The target is nucleoredoxin from Gastropoda.

Target sequence: MAHLEEILGSELIGQDGSVVPVSSLTDVDLIGIYFSAHWCPPCRGFTPVLGDFYKKLRAAGKKFEVVFVSSDRDQASCKEYYDSMPWLLLPYAERGLKESLAEKYSIRGIPTLVLVDPKDGSTISSEGRNIVTADSDGEEFPWKK

Starting minibinder sequence: ELVYYFETDDPDEVERFYKRILKEYFPGRKFDDYIAEDEDYVLQLWWDEKNKRFKIRLRRKEQ

In silico complex, binder last:
């Protein structure tokens, strides 16, 4: 519980603009931290693929959540892009948390999806994009060893 | 190894360079294939918050 708040803060934004407490994520089985931006051509291509994957897993009863961490150049660009996503958003103002997350998970470029354990924020896989592509039905969810 | 490096503050230039990189280094791939990596190359795109620059790096993978 305290581990997630250290990396994600106290509150996230839902797709309807609602406030979602980070503490509510302790009950999910896996969190995907998604670094992306609208200006990024491969990101625009991957986001709908991740969207289909997300909806498919949740329809199958898998407790999978995604948090979008924007690399857009400003708040307005972030909001415009987020409107196309079904998951949660790290508030754009949290530029410090974005930098800390990028450092913690060694993010070198976008799009990047990091799969993390909701209990302690530890890395399950730094290759989440490849997993979404290779296991598109989520058959090996949550990919823990 | 770094093969290509580019920075800009213009997102249209990012699009043009991505298309050029696909044509030259990922032949047969389409713009909307969301390619950023294969067996030989990895493409790294990032927004530099401090300098307000889009950064594009193409790296060749080593054996």
């Amino acid at each position: 519980m305290a581990h997630l708040e250290e990396i994600l803060g106290s509150e996230l934004i839902g797709q309807d603009g609602s406030v979602v407490p980070v503490s509510s994520l302790t009950d999910v089985d896996l969190i995907g931290i998604y670094f992306s931006a609208h200006w990024c051509p491969p990101c625009r291509g991957f986001t709908p693929v991740l969207g289909d994957f997300y909806k498919k897993l949740r329809a199958a009863g898998k407790k999978f959540e995604v948090v979008f961490v924007s690399s857009d150049r400003d708040q307005a660009s972030c909001k415009e892009y987020y409107d196309s996503m079904p998951w949660l958003l790290l508030p754009y103002a949290e530029r410090g948390l974005k930098e800390s997350l990028a450092e913690k998970y060694s993010i070198r470029g976008i799009p990047t999806l990091v799969l993390v354990d909701p209990k302690d924020g530890s890395t399950i896989s730094s290759e989440g994009r490849n997993i979404v592509t290779a296991d598109s039905d989520g058959e090996e969810f949550p990919w823990k060893k | 190894e770094l093969v290509y490096y580019f920075e800009t503050d213009d997102p249209d230039e990012v699009e043009r360079f991505y298309k050029r990189i696909l044509k030259e280094y990922f032949p047969g791939r389409k713009f909307d294939d969301y390619i950023a990596e294969d067996e030989d190359y990895v493409l790294q795109l990032w927004w530099d918050e401090k300098n307000k620059r889009f950064k594009i790096r193409l790296r060749r993978k080593e054996q």

Every structure and binding outcome described here is computed, and none has been measured.

What happens with tyrosine in place of Val14? This valine, on the binder's first helix, rests against the target's Trp39 and Pro41.

Result: The mutant is predicted to bind more weakly, so the starting design remains the parent, the best design so far and the basis for the next mutant. Tyr14 keeps only the Trp39 contact, and binder Glu15 loses its salt bridge to target Arg44. The ring may be too bulky here.

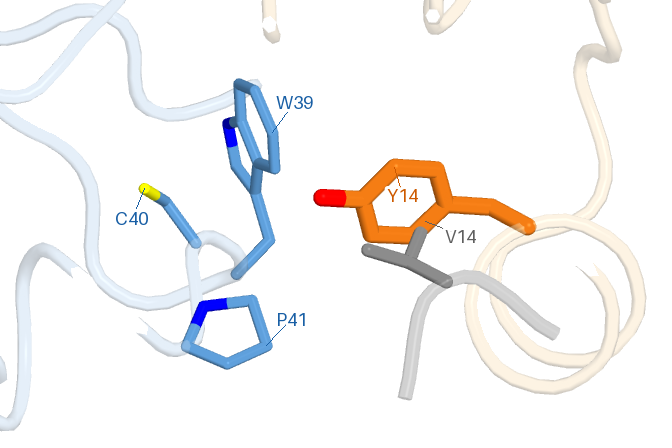
Tyrosine (orange) in place of Val14 (gray), with the target's Trp39, Cys40 and Pro41 in blue. These views use one predicted model apiece and draw its polar contacts as dashes; only those that persist from model to model count as bonds in the text.

How does phenylalanine fare in place of Trp47? On the binder's third strand, the tryptophan lies against target Trp39, Ser71 and Arg73.

Result: It comes out far behind in the prediction, and the model cannot place the binder reliably. The smaller ring probably covers too little of this patch.

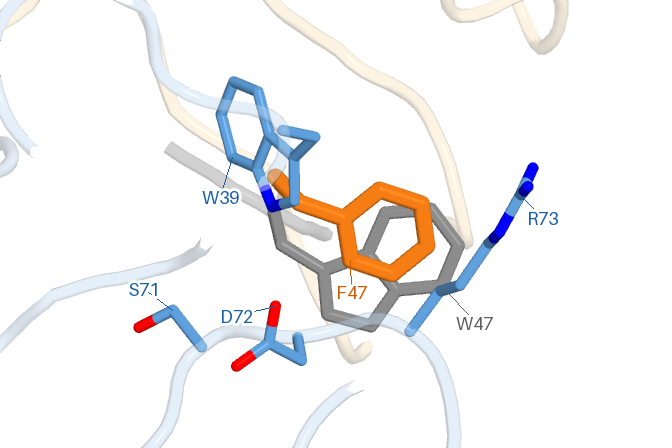
Phenylalanine in place of Trp47, overlaid on the parent's pose near target Trp39, Ser71 and Arg73.

What about aspartate in place of Gln44? This glutamine, on the same binder strand, only grazes target Arg108.

Result: By the model, this mutant is less likely to bind. No dependable pose emerges to explain why, but an opposite charge near an arginine is evidently no guarantee of a gain.

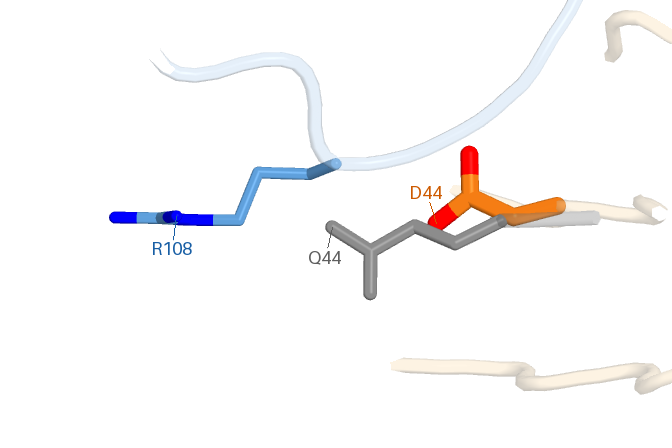
Aspartate in place of Gln44, overlaid on the parent's pose beside target Arg108.

What does aspartate do in place of Glu49? From a binder loop, the glutamate forms salt bridges with Arg95 and Lys98 on a target helix.

Result: The mutant is predicted to bind much more tightly and becomes the parent. Asp49 keeps both salt bridges and also nestles against Arg95. One methylene shorter, it may hold the same charge in position with less flexibility to give up on binding.

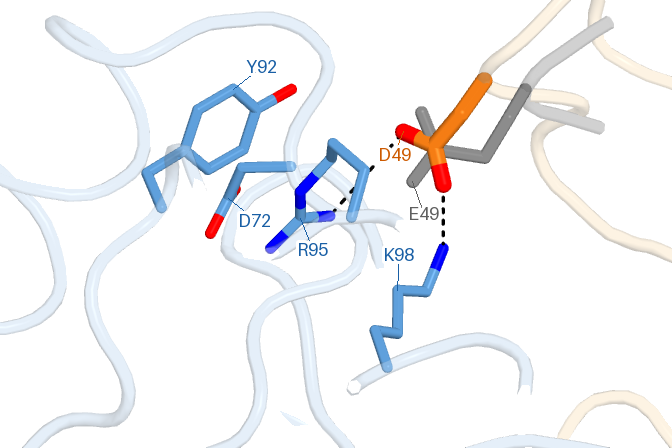
Aspartate in place of Glu49, with target Asp72, Tyr92, Arg95 and Lys98.

How about phenylalanine in place of Ile35? The isoleucine sits on the binder's second strand, touching Arg108 and Gly109 in a target loop.

Result: This one comes out ahead in the prediction, and Phe35 joins Asp49 in the parent. The new side chain touches only Arg108. A flat ring can lie well against an arginine, which may outweigh the lost glycine contact.

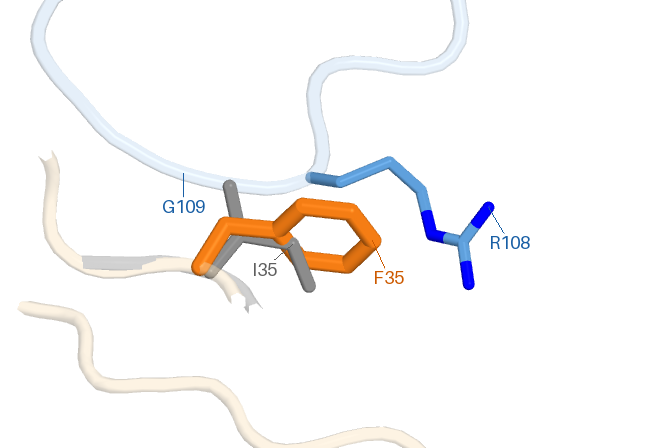
Phenylalanine in place of Ile35, beside target Arg108 and Gly109.

What follows from glutamate in place of Asn51? This binder loop residue has no consistent contact with the target.

Result: The mutation is predicted to be very harmful and is dropped. Glu51 makes no lasting contact either. Elsewhere, binder Asp9, Pro11 and Lys50 pick up contacts with target Arg73, Trp39 and Glu99 respectively, while binder Asp32 loses its salt bridge to target Arg129. That loss could matter, though the contacts do not clearly explain the outcome.

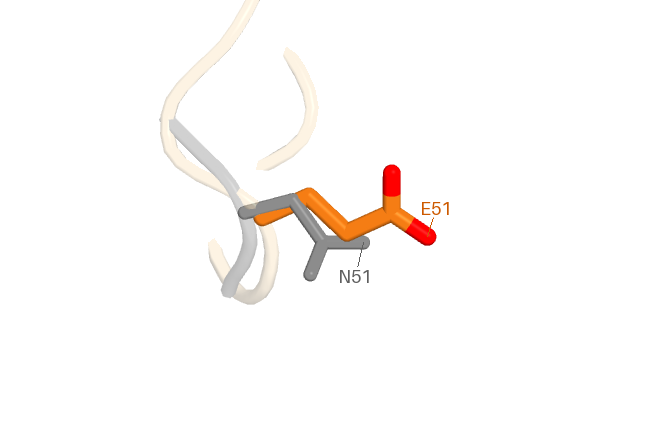
Glutamate in place of Asn51, with no target residue near enough to draw.

What if tyrosine stands in place of Asp49? The binder's aspartate leans on target Arg95 and pairs with the charges of both Arg95 and Lys98.

Result: Binding becomes far less likely, by the model, and Asp49 stays. No reliable pose is found. Both acids tried here form salt bridges that a neutral tyrosine cannot, so negative charge is probably what this site needs.

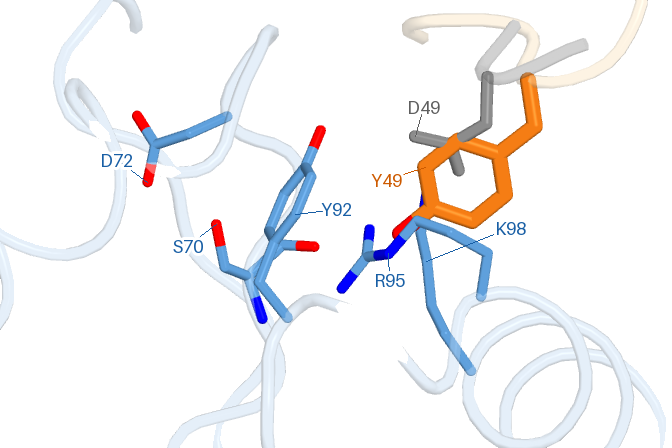
Tyrosine in place of Asp49, overlaid on the parent's pose near target Tyr92, Arg95 and Lys98.

How does arginine do in place of Lys52? The lysine, on the binder's fourth strand, just brushes target Arg73 and Tyr92.

Result: Much weaker binding is predicted, even though Arg52 adds a hydrogen bond to the backbone of Arg73. The contacts offer no explanation, and keeping the charge does not make a swap safe.

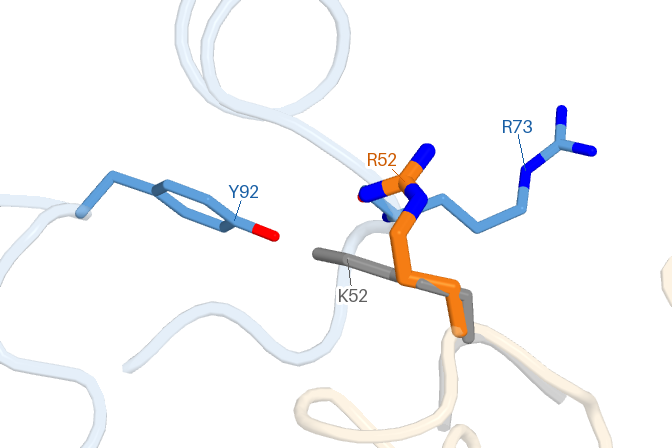
Arginine in place of Lys52, near target Arg73 and Tyr92.

And methionine in place of Lys52? This keeps a long, flexible binder side chain where lysine skims target Arg73 and Tyr92, but removes the charge.

Result: The mutant falls behind in the prediction, so Lys52 stays. Met52 has only a glancing contact with Arg73. Lost charge cannot explain both mutants at this position, and the reason lysine is preferred remains unclear.

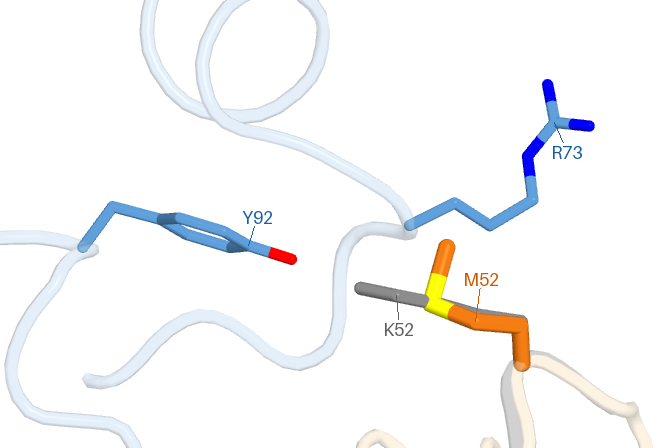
Methionine in place of Lys52, near target Arg73 and Tyr92.

What comes of phenylalanine in place of Gln44? In the current parent, this binder glutamine makes a hydrogen bond to the backbone of target Arg108.

Result: The mutation is predicted to be harmful. Phe44 hardly reaches Arg108, and its ring cannot supply that bond. The loss seems to outweigh new contacts from binder Pro11 to target Trp39 and from binder Trp46 to target Ala102 and Ile107.

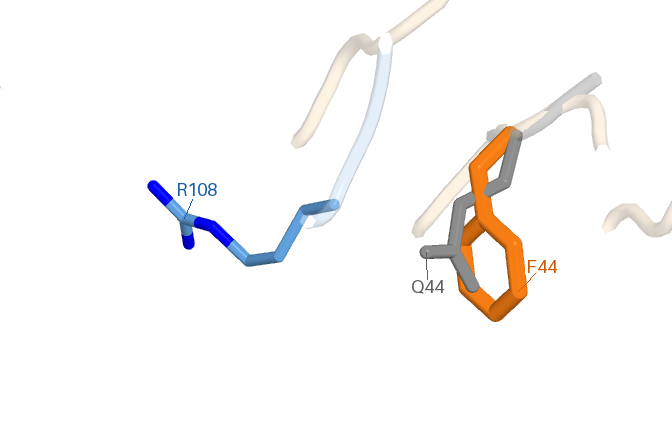
Phenylalanine in place of Gln44, beside target Arg108.

What happens with isoleucine in place of Tyr34? On the binder's second strand, the tyrosine covers target Trp39, Cys40 and Pro41, while its backbone hydrogen-bonds to that of target Ile110.

Result: This mutant is predicted to bind more weakly. Ile34 keeps the backbone bond and touches Trp39 and Ile110, but lets go of Cys40 and Pro41, probably for lack of reach. Binder Phe31 gains contact with Pro41, while the links from binder Asp32 to target Arg129 and binder Gln44 to target Arg108 disappear.

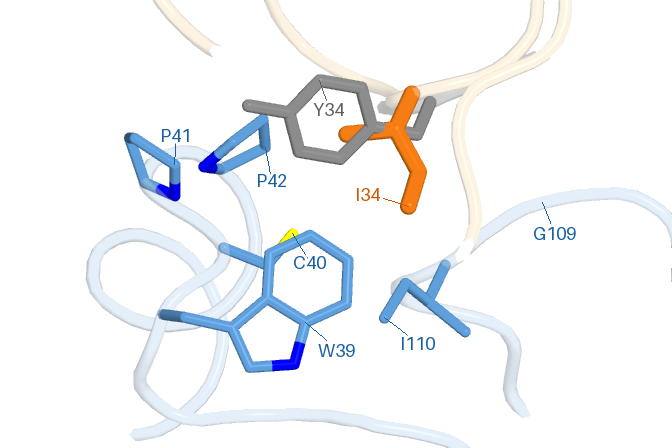
Isoleucine in place of Tyr34, with target Trp39, Cys40, Pro41 and Ile110.

How do glutamate in place of Pro11, tyrosine in place of Asp32 and tyrosine in place of Trp47 fare together? Binder Pro11, on the first helix, touches target Arg73. Asp32 holds target Arg129 by a salt bridge and a backbone hydrogen bond, and Trp47 lies against target Trp39 and Arg73.

Result: The trio lands far behind in the prediction. Glu11 gains a salt bridge to Arg73 and contact with Trp39. Tyr32 rests on Arg129 and keeps the backbone bond but loses the salt bridge. Tyr47 keeps Arg73, leaves Trp39 and adds a backbone hydrogen bond to target Lys98. Either loss could be responsible, but the mutations cannot be judged separately.

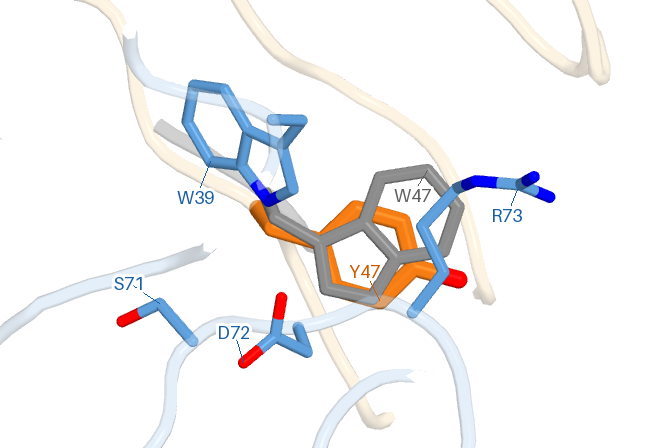
Tyrosine in place of Trp47, with target Trp39, Ser71, Asp72 and Arg73.

What does glycine do in place of Asp32? This removes the side chain of the binder loop residue that meets target Arg129 through both charge and backbone.

Result: By the model, the mutant is far less likely to bind. The backbone hydrogen bond survives and the salt bridge goes, suggesting that the charge pair matters. Glycine may also loosen the loop.

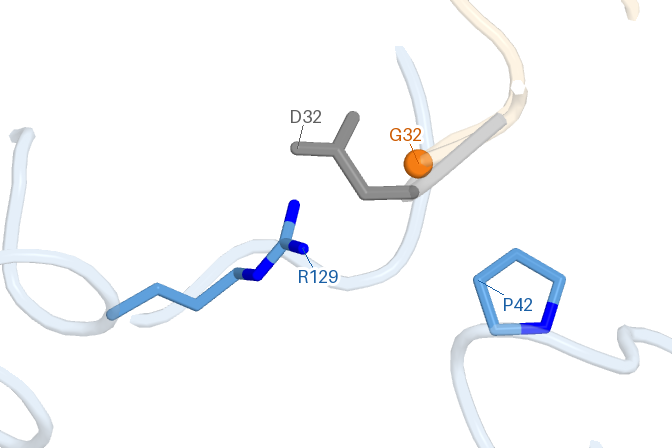
Glycine in place of Asp32, near target Pro42 and Arg129.

What about proline in place of Asp33, leucine in place of Phe35 and tyrosine in place of Phe54? Asp33, in a binder loop, lies against target Arg129 and forms a salt bridge with it. Phe35 touches target Arg108, and Phe54, on the binder's fourth strand, meets target Trp39 and Arg73.

Result: The combination is predicted to be very harmful, with no trustworthy pose. Proline might distort the loop, or the added hydroxyl might crowd the patch around Trp39, but no single mutation can be blamed.

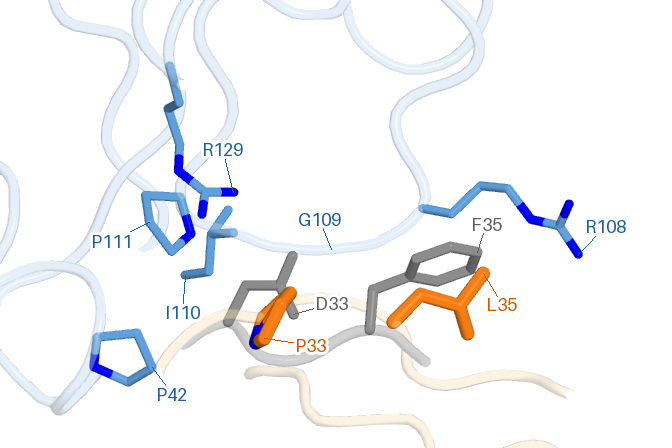
Proline in place of Asp33 and leucine in place of Phe35, near target Arg108, Ile110, Pro111 and Arg129.

What follows from isoleucine in place of Phe31, alanine in place of Gln44 and methionine in place of Phe54? The binder's loop residue Phe31 rests on target Pro42, Gln44 bonds to the backbone of target Arg108, and Phe54 touches target Trp39 and Arg73.

Result: The mutant is predicted to bind far more weakly, and its pose shifts. Ile31 moves to target Pro41, Ala44 loses the hydrogen bond, and Met54 keeps both partners. The binder's first helix gains contacts with target Trp39, Pro41 and Arg44, but binder Asp32 and Asp33 lose their bonds to target Arg129. That appears to be a poor trade, whichever mutation drives it.

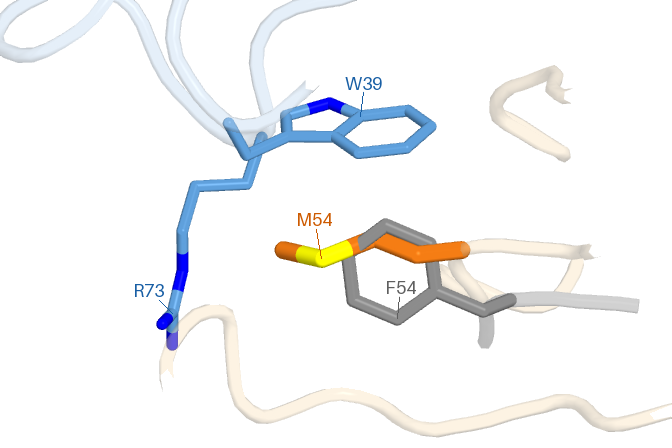
Methionine in place of Phe54, beside target Trp39 and Arg73.

How does tyrosine fare in place of Gln44? It brings a ring and a hydroxyl where the binder's glutamine bonds to the backbone of target Arg108.

Result: It trails the parent in the prediction. Tyr44 only skims Arg108, though binder Trp47 gains a backbone hydrogen bond to target Lys98. With aspartate and phenylalanine also behind, glutamine's length and amide seem the best match tried here.

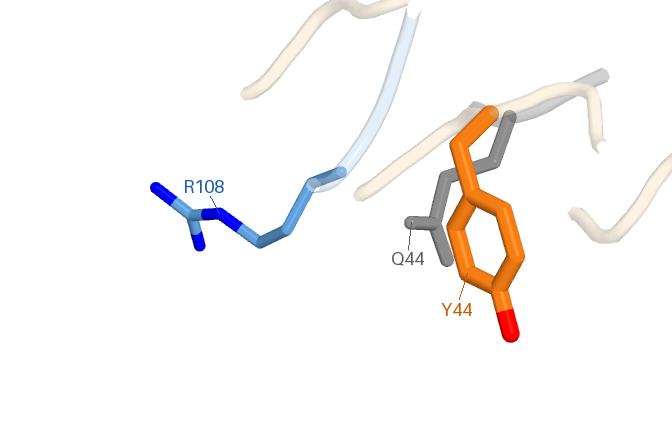
Tyrosine in place of Gln44, beside target Arg108.

What happens with glycine in place of Asp9, isoleucine in place of Asp33 and leucine in place of Phe35? The binder's loop residue Asp9 grazes target Arg73, Asp33 touches and pairs with target Arg129, and Phe35 lies on target Arg108.

Result: Tighter binding is predicted, and all three mutations enter the parent. Ile33 gives up the salt bridge but spreads across target Gly109, Ile110, Pro111 and Arg129, while Gly9 and Leu35 keep the old contacts. Binder Phe31 and Tyr34 add contacts with target Pro41 and Pro42 respectively. Binder Asp32 loses its backbone bond to Arg129, and binder Asp49 its close packing with target Arg95. Burying a nonpolar patch under Ile33 is a plausible reason for the gain, though no mutant isolates it.

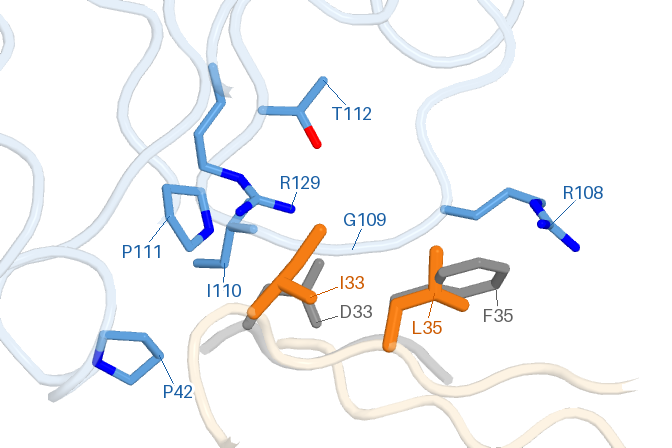
Isoleucine in place of Asp33 and leucine in place of Phe35, with target Arg108, Gly109, Ile110, Pro111 and Arg129.

What of proline in place of Lys30, tyrosine in place of Phe31 and serine in place of Ile33? In this binder loop, Lys30 has no regular partner, Phe31 touches target Pro41 and Pro42, and Ile33 covers target Gly109, Ile110, Pro111 and Arg129.

Result: The model makes this mutant less likely to bind, and it is set aside. Pro30 finds no partner, Tyr31 keeps only Pro42, and Ser33 makes just faint contacts. Binder Pro11 and Glu15 also slip off target Arg73 and Pro41. Small, polar serine probably covers the patch poorly, though the other mutations may contribute.

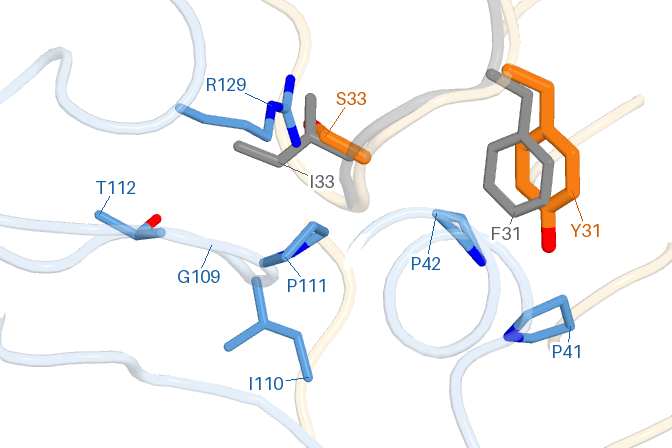
Serine in place of Ile33 and tyrosine in place of Phe31, near target Pro41, Pro42, Ile110, Pro111 and Arg129.

What does methionine do in place of Leu45? This leucine, on the binder's third strand, sits against target Trp39.

Result: The mutation is predicted to be harmless but brings no clear gain, so the parent keeps Leu45. Met45 also touches Trp39, suggesting that either nonpolar chain can fill the space.

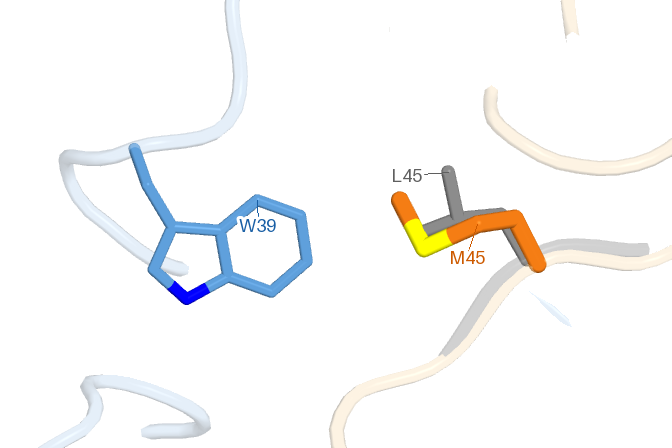
Methionine in place of Leu45, beside target Trp39.

The best design overall has glycine in place of Asp9, isoleucine in place of Asp33, leucine in place of Ile35 and aspartate in place of Glu49. It comes out far ahead of the start in the prediction, with a confidently modelled interface.

Final sequence: ELVYYFETGDPDEVERFYKRILKEYFPGRKFDIYLAEDEDYVLQLWWDDKNKRFKIRLRRKEQ

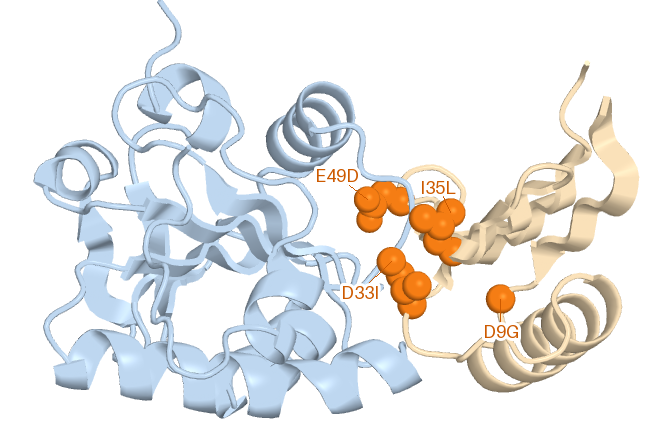
The whole final complex, with the target pale blue, the binder pale orange and the side chains that differ from the start as orange spheres.

What does this target want from a binder? The predictions favor nonpolar cover over its stretch from Trp39 to Pro42, supplied by binder Phe31, Tyr34, Leu45, Trp47 and Phe54. They prefer tyrosine at 34 and tryptophan at 47 to the smaller residues tried, while 45 accepts leucine or methionine. Along the target loop from Arg108 to Pro111, they favor nonpolar side chains at binder positions 33 and 35, although Ile33 and Leu35 are only tested in combination. Hydrogen bonds from binder Gln44 and the backbone of Tyr34 secure that loop's backbone.

Around this core, the predictions favor acids facing the target's positive charges: binder Asp32 for Arg129, and aspartate over glutamate at 49 for Arg95 and Lys98. Binder Glu37 also pairs with target Arg108, but is never varied. The predictions argue against removing the acid at binder position 32 or 49, putting a bulky ring at 14, or replacing Gln44. They also favor keeping the binder's Asn51 and Lys52, where the mutations tried carry a computed cost despite how little those residues touch the target.